Changing a nanobody against an N-acetyltransferase domain-containing protein

The target was an N-acetyltransferase domain-containing protein from Cytophagales.

Target sequence: MNLTSERLIYTQVTLAEKENYMRWYTDDVVMKYITGAGLNKEQAEARFAKSLDTNQTYPNMGFYTVKHQESGEFIGIAKFTYLDEEQTQIEVGYGMMPEHWGQGYATEMLRCLMTHAQSFPQTKELIGIVNPENNASVKVLTKQGFSLYRATFGEQPAEYYKFEL

Starting nanobody, numbered sequentially along the chain: QVQLVESGGGLVQPGGSLRLSCAASRSIDFFYYSGWYRQAPGKERESVASHNRYGITNYADSVKGRFTISRDNAKNTVYLQMNSLKPEDTAVYYCTTERPAELTDSWGQGTQVTVSS

Backbone model:
């Protein structure tokens, strides 16, 4: 089923949404704080295939295409995926095309995913994983009550934030 | 903690090839990062190759074009294909992973690679 928030509709990614998915993951500006540059075509296609498999394997979760309810305009991607075989942790992720930044959509998306998590009684915590240089994403998480619990340094630096359910 | 077991090391002549395997006790679908490190006698442990969940790979300059990291999700195994081996590649090779469900990185016990005539 679709998710909805004040301005946004969230639909699990399907083959019909491949163009929007590829546009997001190959965009250099979008991916600057994730991988430094957009994924190449092969990498993005492999990730799309994995996202479809995830959505088929796990009902009511996975990767979502996010669109504006009134205009139907593609806003971005939301992520709501298990991080362990025991289903005790769910990763929440969100991102918008650059033209949609600065409109409170990141917070709206995160709160929608946090509400959705209440439908998952096995899950104990939500996890956000961010590049430590992505100050905007860090602020969105911490304002919603996520707390830093792990940081990794080196080639692939990451900060791990959690919200206990 | 995920358990990691490396295999595939051994003695090989210069110019030869080896394929290292790192078998994981948990699904590698949940790994944020997988990597290979090596440590030669008297040297510090150094990164050799890595792969993250977005498909981004990195290689040390000394192995670029000769080594390839890959994975097989069905077998829960990460690989390091090592071609055109040189005596300087002689080291113990370690597999490591970053799994978000755990508080610390996991490391294997290592497998010896010796490149010698």
């Amino acid at each position: 089923m679709n998710l909805t928030s004040e301005r946004l509709i969230y639909t699990q990614v399907t083959l019909a949404e491949k163009e929007n998915y590829m546009r997001w993951y190959t965009d250099d500006v979008v991916m600057k704080y994730i991988t430094g540059a957009g994924l190449n075509k092969e990498q993005a296609e492999a990730r799309f295939a994995k996202s479809l498999d995830t959505n088929q394997t796990y009902p009511n979760m996975g990767f979502y295409t996010v669109k504006h309810q009134e205009s139907g305009e593609f806003i971005g991607i939301a992520k709501f995926t298990y991080l362990d075989e025991e289903q005790t942790q769910i990763e929440v992720g969100y991102g918008m095309m650059p033209e949609h930044w600065g409109q409170g959509y990141a917070t709206e998306m995160l709160r929608c995913l946090m509400t959705h998590a209440q439908s998952f009684p096995q899950t104990k915590e939500l996890i956000g994983i961010v590049n430590p240089e992505n100050n905007a994403s860090v602020k969105v998480l911490t304002k919603q009550g996520f707390s830093l619990y792990r940081a990794t340094f080196g080639e692939q630096p990451a900060e791990y934030y959690k919200f206990e359910l | 903690q995920v358990q990691l077991v490396e295999s595939g090391g051994g003695l090989v002549q210069p110019g030869g090839s080896l394929r290292l395997s790192c078998a994981a006790s948990r699904s590698i679908d949940f790994f944020y990062y997988s990597g290979w490190y090596r440590q030669a006698p008297g040297k510090e442990r150094e990164s050799v190759a890595s792969h993250n969940r977005y498909g981004i790979t990195n290689y040390a300059d000394s192995v670029k074009g000769r080594f390839t990291i890959s994975r097989d999700n069905a077998k829960n195994t990460v690989y390091l294909q090592m071609n055109s081996l040189k005596p300087e590649d002689t080291a113990v090779y370690y597999c490591t992973t970053e799994r978000p469900a755990e508080l610390t990185d996991s490391w294997g016990q290592g497998t010896q690679v010796t490149v010698s005539s």

Every structure here was modelled and every verdict on binding is a prediction, with nothing measured.

1. The first candidate, A101→S/L103→P in CDR3, was predicted to be harmless, but no improvement. Serine, like alanine, only grazed the target's L83, D84 and Q89. Proline gave up leucine's contact with target Y149, which suggested that this contact mattered little. The starting design remained the template.

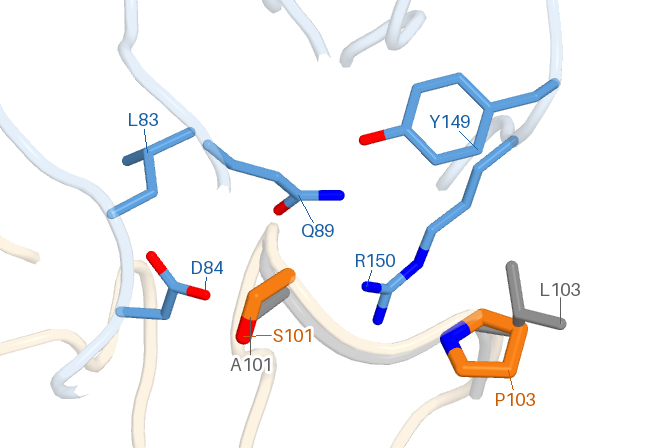
A101→S/L103→P near target L83, Q89, Y149 and R150, with old side chains gray, new ones orange and target residues blue. In every panel, a dashed line is a polar contact in that particular model; some don't hold up in repeat predictions, and the text doesn't count them.

2. With F30→D/I56→L, computed binding went down sharply, and the nanobody could not be placed reliably. In CDR1, F30 had rested against target residues Y82 through E85, while I56 in CDR2 had touched target T35. Putting a carboxylate beside the acidic D84 and E85 was a plausible cause, although leucine's different branching may have contributed.

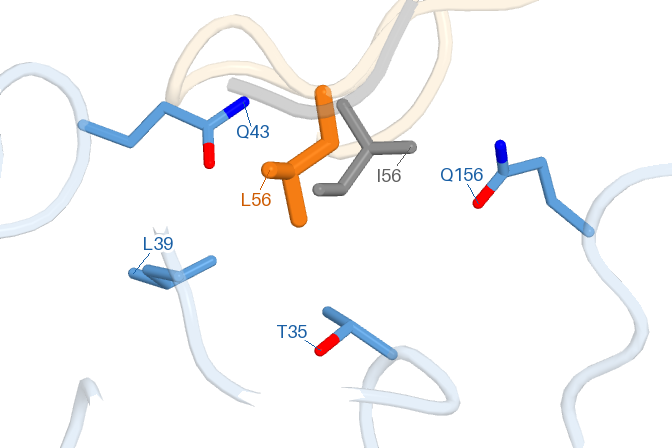
I56→L, laid onto the template's pose, near target T35, L39 and Q156.

3. Y54→F/P100→V/L103→P was predicted to be very harmful, again leaving no trustworthy complex. Y54 in CDR2 had leaned on the target's helical residues I34, T35 and R47. P100 had nestled against target L83, I129 and Y160, its backbone hydrogen-bonded to Y149. Since P103 had already been tolerated, suspicion fell on the other changes or their combination.

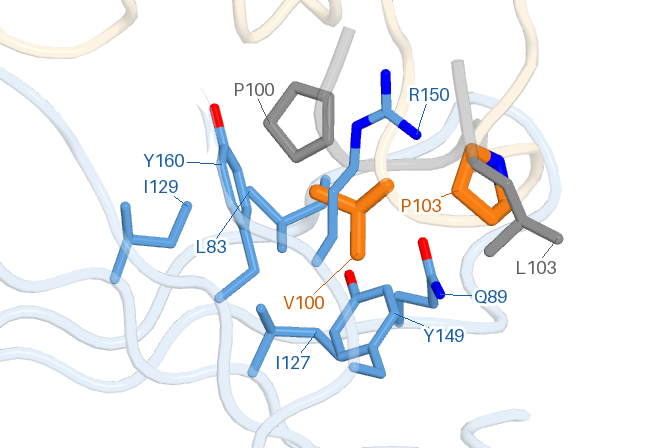
P100→V/L103→P near target L83, I129, Y149 and Y160.

4. The predicted effect of A101→Y/L103→I was strongly negative. Tyrosine pressed against target Q89, which alanine had only brushed, and isoleucine lost target Y149. That loss had been tolerated before, so perhaps position 101 had too little room for a ring, though the contacts did not establish it.

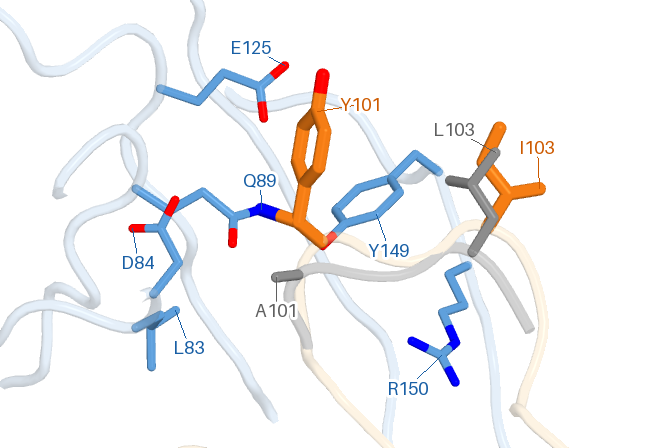
A101→Y/L103→I near target Q89, Y149 and R150.

5. F30→N/Y54→Q sent computed binding far down, with no dependable placement on the target. Both rings gave way to polar amides, which were probably poor at covering the target's Y82–E85 stretch and its I34, T35 and R47 patch. Either change could have been responsible.

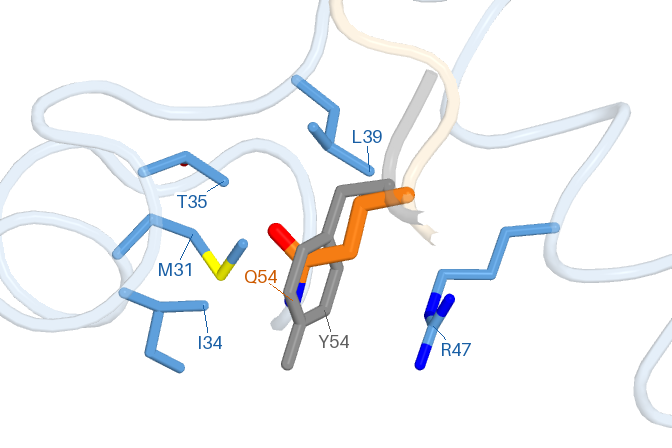
Y54→Q, laid onto the template's pose, near target I34, T35 and R47.

6. Y54→F/D105→P was predicted to be helpful and became the template. Phenylalanine kept tyrosine's contacts with target I34, T35 and R47, so the hydroxyl appeared dispensable. In CDR3, position 105 traded a salt bridge with target R150 for proline's contact with target F153, which the nanobody's Y33 and Y37 also reached. Covering that aromatic side chain may have outweighed the lost charge pair.

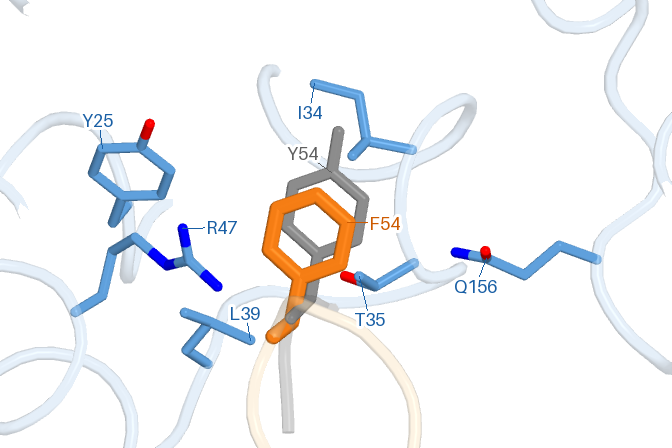
Y54→F near target I34, T35 and R47.

7. Computed binding went up with Y33→S/N58→K, and both were carried forward. In CDR1, the small serine left target F153 and met Q156. In CDR2, lysine stayed against target E155, hydrogen-bonding to its backbone. The nanobody's Y32 exchanged hydrogen bonds with target K79 and E91 for contact with T152 and Q156, and its D29 formed a salt bridge with target K50. The gain may have come from a closer fit around the target's 152–158 loop.

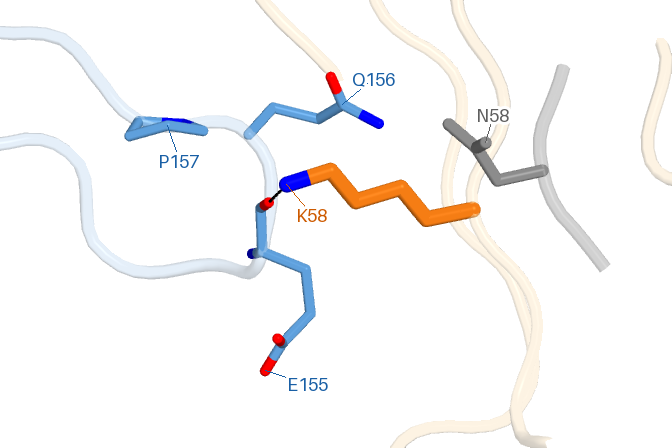
N58→K near target E155, Q156 and P157.

8. For R53→Y/F54→L in CDR2, the predicted effect was negative. R53 had made a salt bridge with target E91 and a backbone hydrogen bond to R47, whereas tyrosine scarcely reached either. Leucine kept target R47 but lost I34 and T35. Removing a positive charge from beside the target's R47 and K79 apparently did not repay these losses.

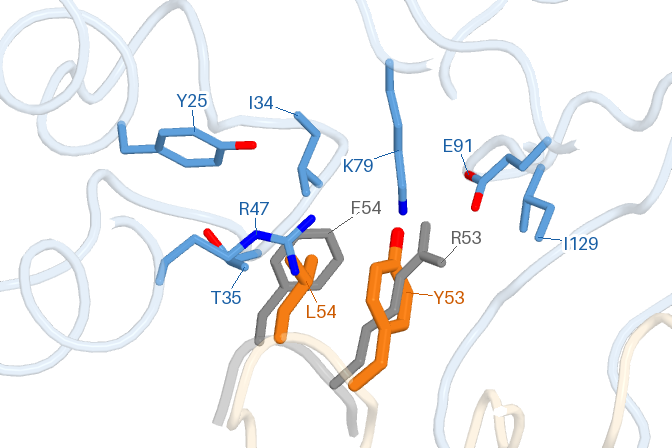
R53→Y/F54→L near target I34, T35, R47, K79 and E91.

9. S27→N/D29→E/L103→P was predicted to be helpful, and this candidate took over as the template. In CDR1, asparagine retained the backbone hydrogen bond to target E85 and lay more closely against it, while glutamate preserved the salt bridge with target K50. Proline exchanged target Y149 for a backbone hydrogen bond to R150, and the nanobody's P100 reached target I127. No single change could be credited.

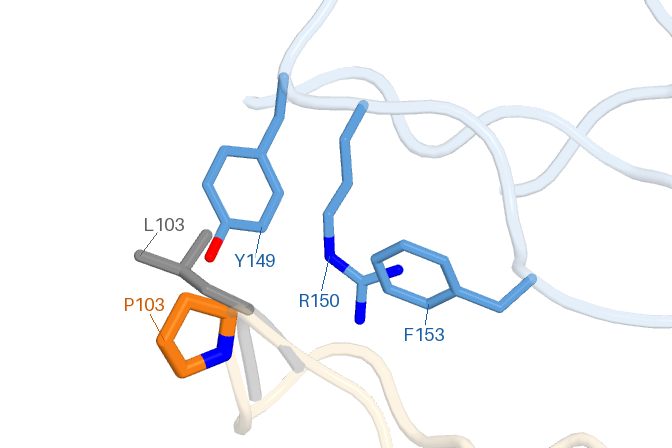
L103→P near target Y149, R150 and F153.

10. Computed binding went down steeply with K58→R/E98→Y. Arginine formed a salt bridge with target E155 in place of lysine's backbone contact. In CDR3, tyrosine hydrogen-bonded to target R150 and Y160 but lacked glutamate's salt bridge with R150 and its hold on T152 and the F153 backbone. The nanobody's Y32 also lost target T152, Q156 and A158, suggesting a wider disturbance along that loop.

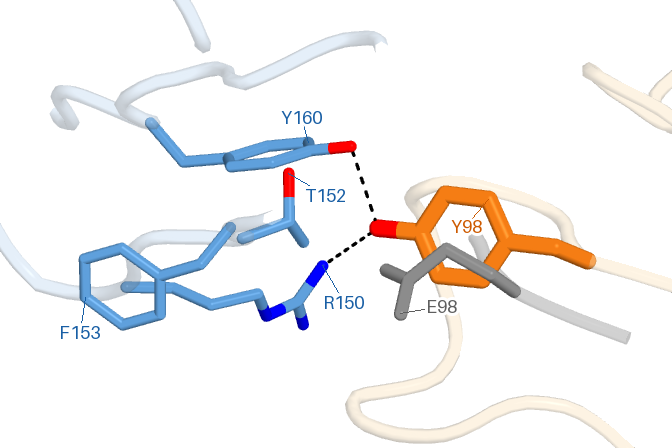
E98→Y near target R150, T152, F153 and Y160.

11. F30→L/R99→G/P103→K was predicted to be harmful. Leucine still touched target L83 and D84 but missed Y82 and E85. Glycine kept the backbone hydrogen bond to target R150 while losing arginine's salt bridge with E85, and lysine lost proline's backbone bond to R150. A looser grip on the target's acidic loop was one likely explanation.

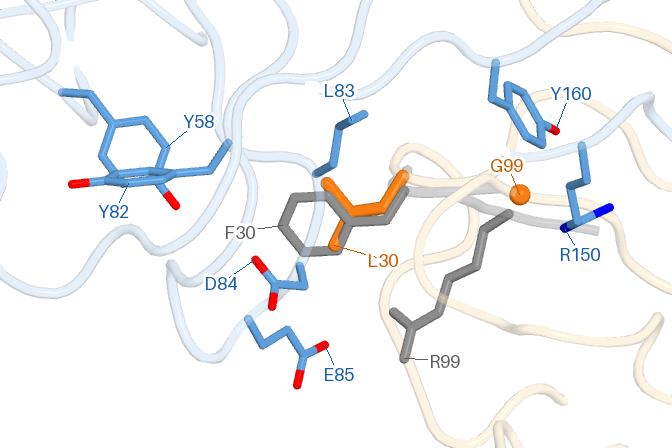
F30→L/R99→G near target Y82, L83, D84, E85 and R150.

12. R53→I/F54→A/K58→E had a strongly negative predicted effect, and no reliable complex emerged. These changes removed the charge that had paired with target E91, stripped the ring from target I34, T35 and R47, and put an acid where lysine had faced target E155. Any of them might have unseated CDR2.

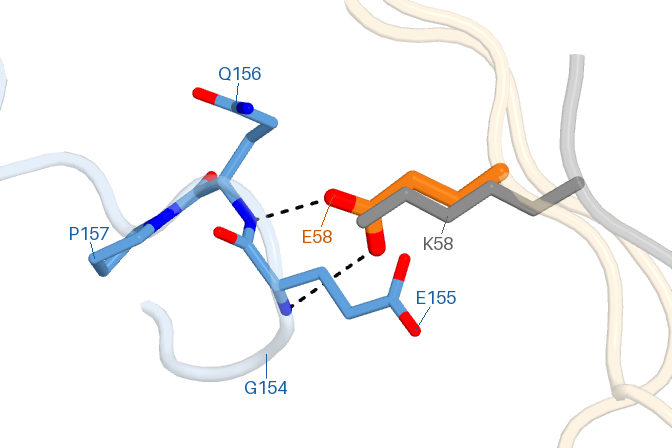
K58→E near target E155, Q156 and P157.

13. With E29→L/P105→A, computed binding went down a long way. Leucine could not replace the salt bridge with target K50, alanine lost target F153, and neither found a stable partner. The nanobody's Y32 also came away from target T152 and Q156, so the effect seemed to spread beyond the changed positions.

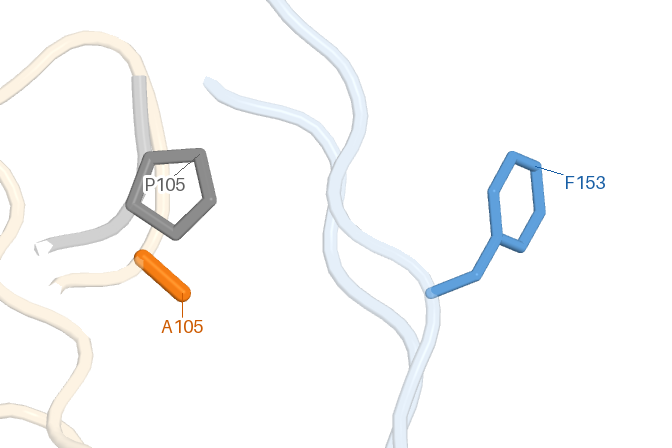
P105→A near target F153.

14. T57→Y/P105→F was predicted to be very harmful. In CDR2, threonine had skimmed target Q156, and tyrosine made no lasting contact. Phenylalanine at 105 touched target T152 instead of F153, and the nanobody's Y32 again lost T152 and Q156. With both smaller and larger replacements missing F153, proline's shape appeared to matter, although neither was tested alone.

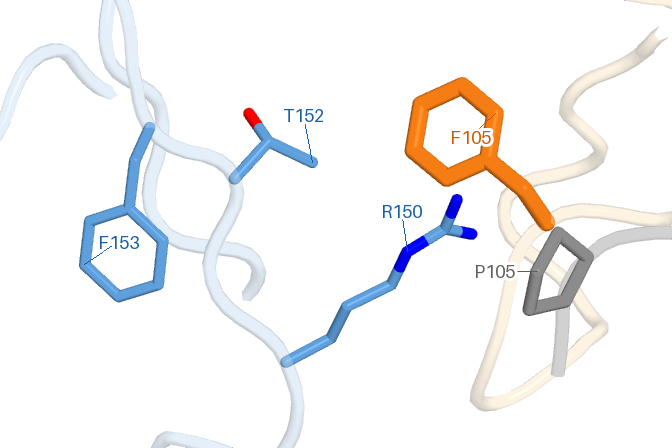
P105→F near target R150, T152 and F153.

15. The predicted effect of F30→Y/R99→H was negative. Tyrosine preserved the contacts with target Y82 through E85. Histidine hydrogen-bonded to the backbone of target L83 but gave up the salt bridge with E85, and the nanobody's P103 lost its bond to target R150. As in candidate 11, the missing arginine was a reasonable suspect.

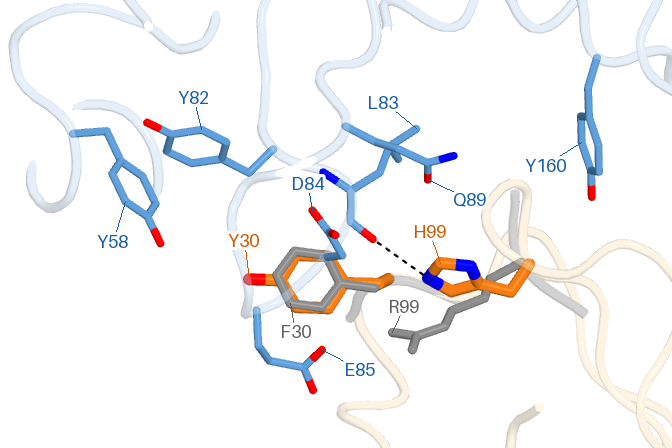
F30→Y/R99→H near target Y82, L83, D84 and E85.

16. N52→R/F54→Y/I56→T, all in CDR2, made computed binding go down. Arginine lost asparagine's hydrogen bond to target Q156, although threonine added one and kept target T35. Tyrosine moved from target I34 and T35 toward F63, and the nanobody's Y32 and S33 lost target Q156. Tyrosine had reached I34 and T35 in the starting design, so its shift may have reflected the neighboring changes.

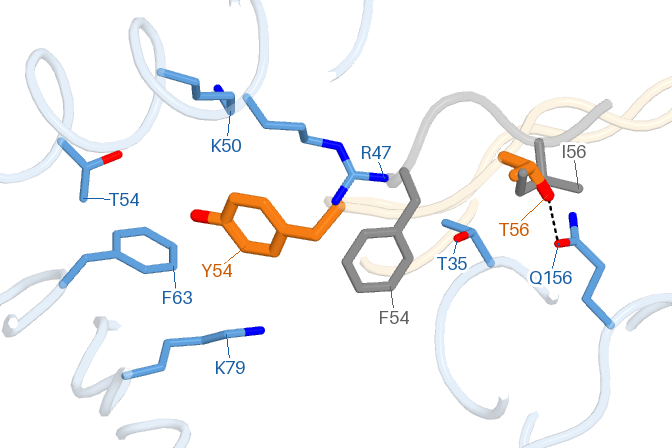
F54→Y/I56→T near target T35, R47, F63 and Q156.

The best design was candidate 9, which carried S27→N/D29→E/Y33→S/Y54→F/N58→K/L103→P/D105→P. Its computed binding was far above that of the start, and its interface was modelled with confidence.

Final nanobody: QVQLVESGGGLVQPGGSLRLSCAASRNIEFFYSSGWYRQAPGKERESVASHNRFGITKYADSVKGRFTISRDNAKNTVYLQMNSLKPEDTAVYYCTTERPAEPTPSWGQGTQVTVSS

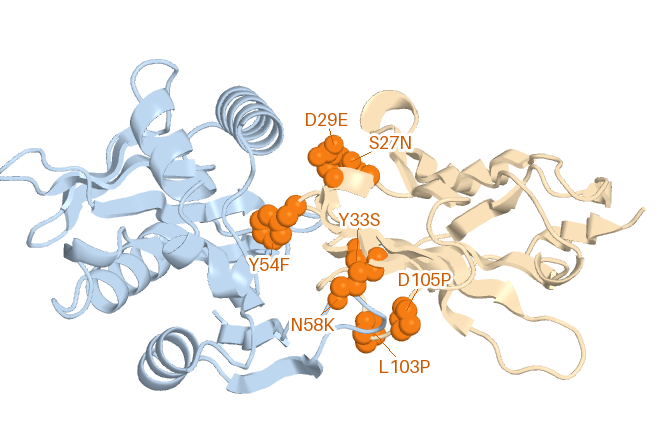
The whole final complex, with the target pale blue, the nanobody pale orange and side chains that differ from the start as orange spheres.

What did this target want? Because changes always came in groups, each preference remained an inference. The predictions favored aromatic rings at nanobody positions 30 and 54, with phenylalanine covering target Y82–E85 and the I34, T35 and R47 patch. They also favored complementary charges: the nanobody's R26 and R99 at target E85, R53 at target E91, an acid at 29 for target K50, and E98 at target R150.

Around the target's 152–158 loop, the favored arrangement was Y32 lying along it, a small S33 and a hydrogen-bonding N52 at target Q156, and K58 against the backbone of target E155. In CDR3, the predictions favored proline at 100 against target L83, I127 and Y160, a small residue at 101, and proline at 105 against target F153. Position 103 was more forgiving, accepting leucine or proline.

The predictions argued against shrinking the rings at 30 and 54, placing acids at 30 or 58 beside the target's own, removing the charges at 29, 53, 98 or 99, and putting bulky rings at 101 or 105. A new salt bridge to target E155 did not rescue candidates in which the nanobody's Y32 came away from that loop.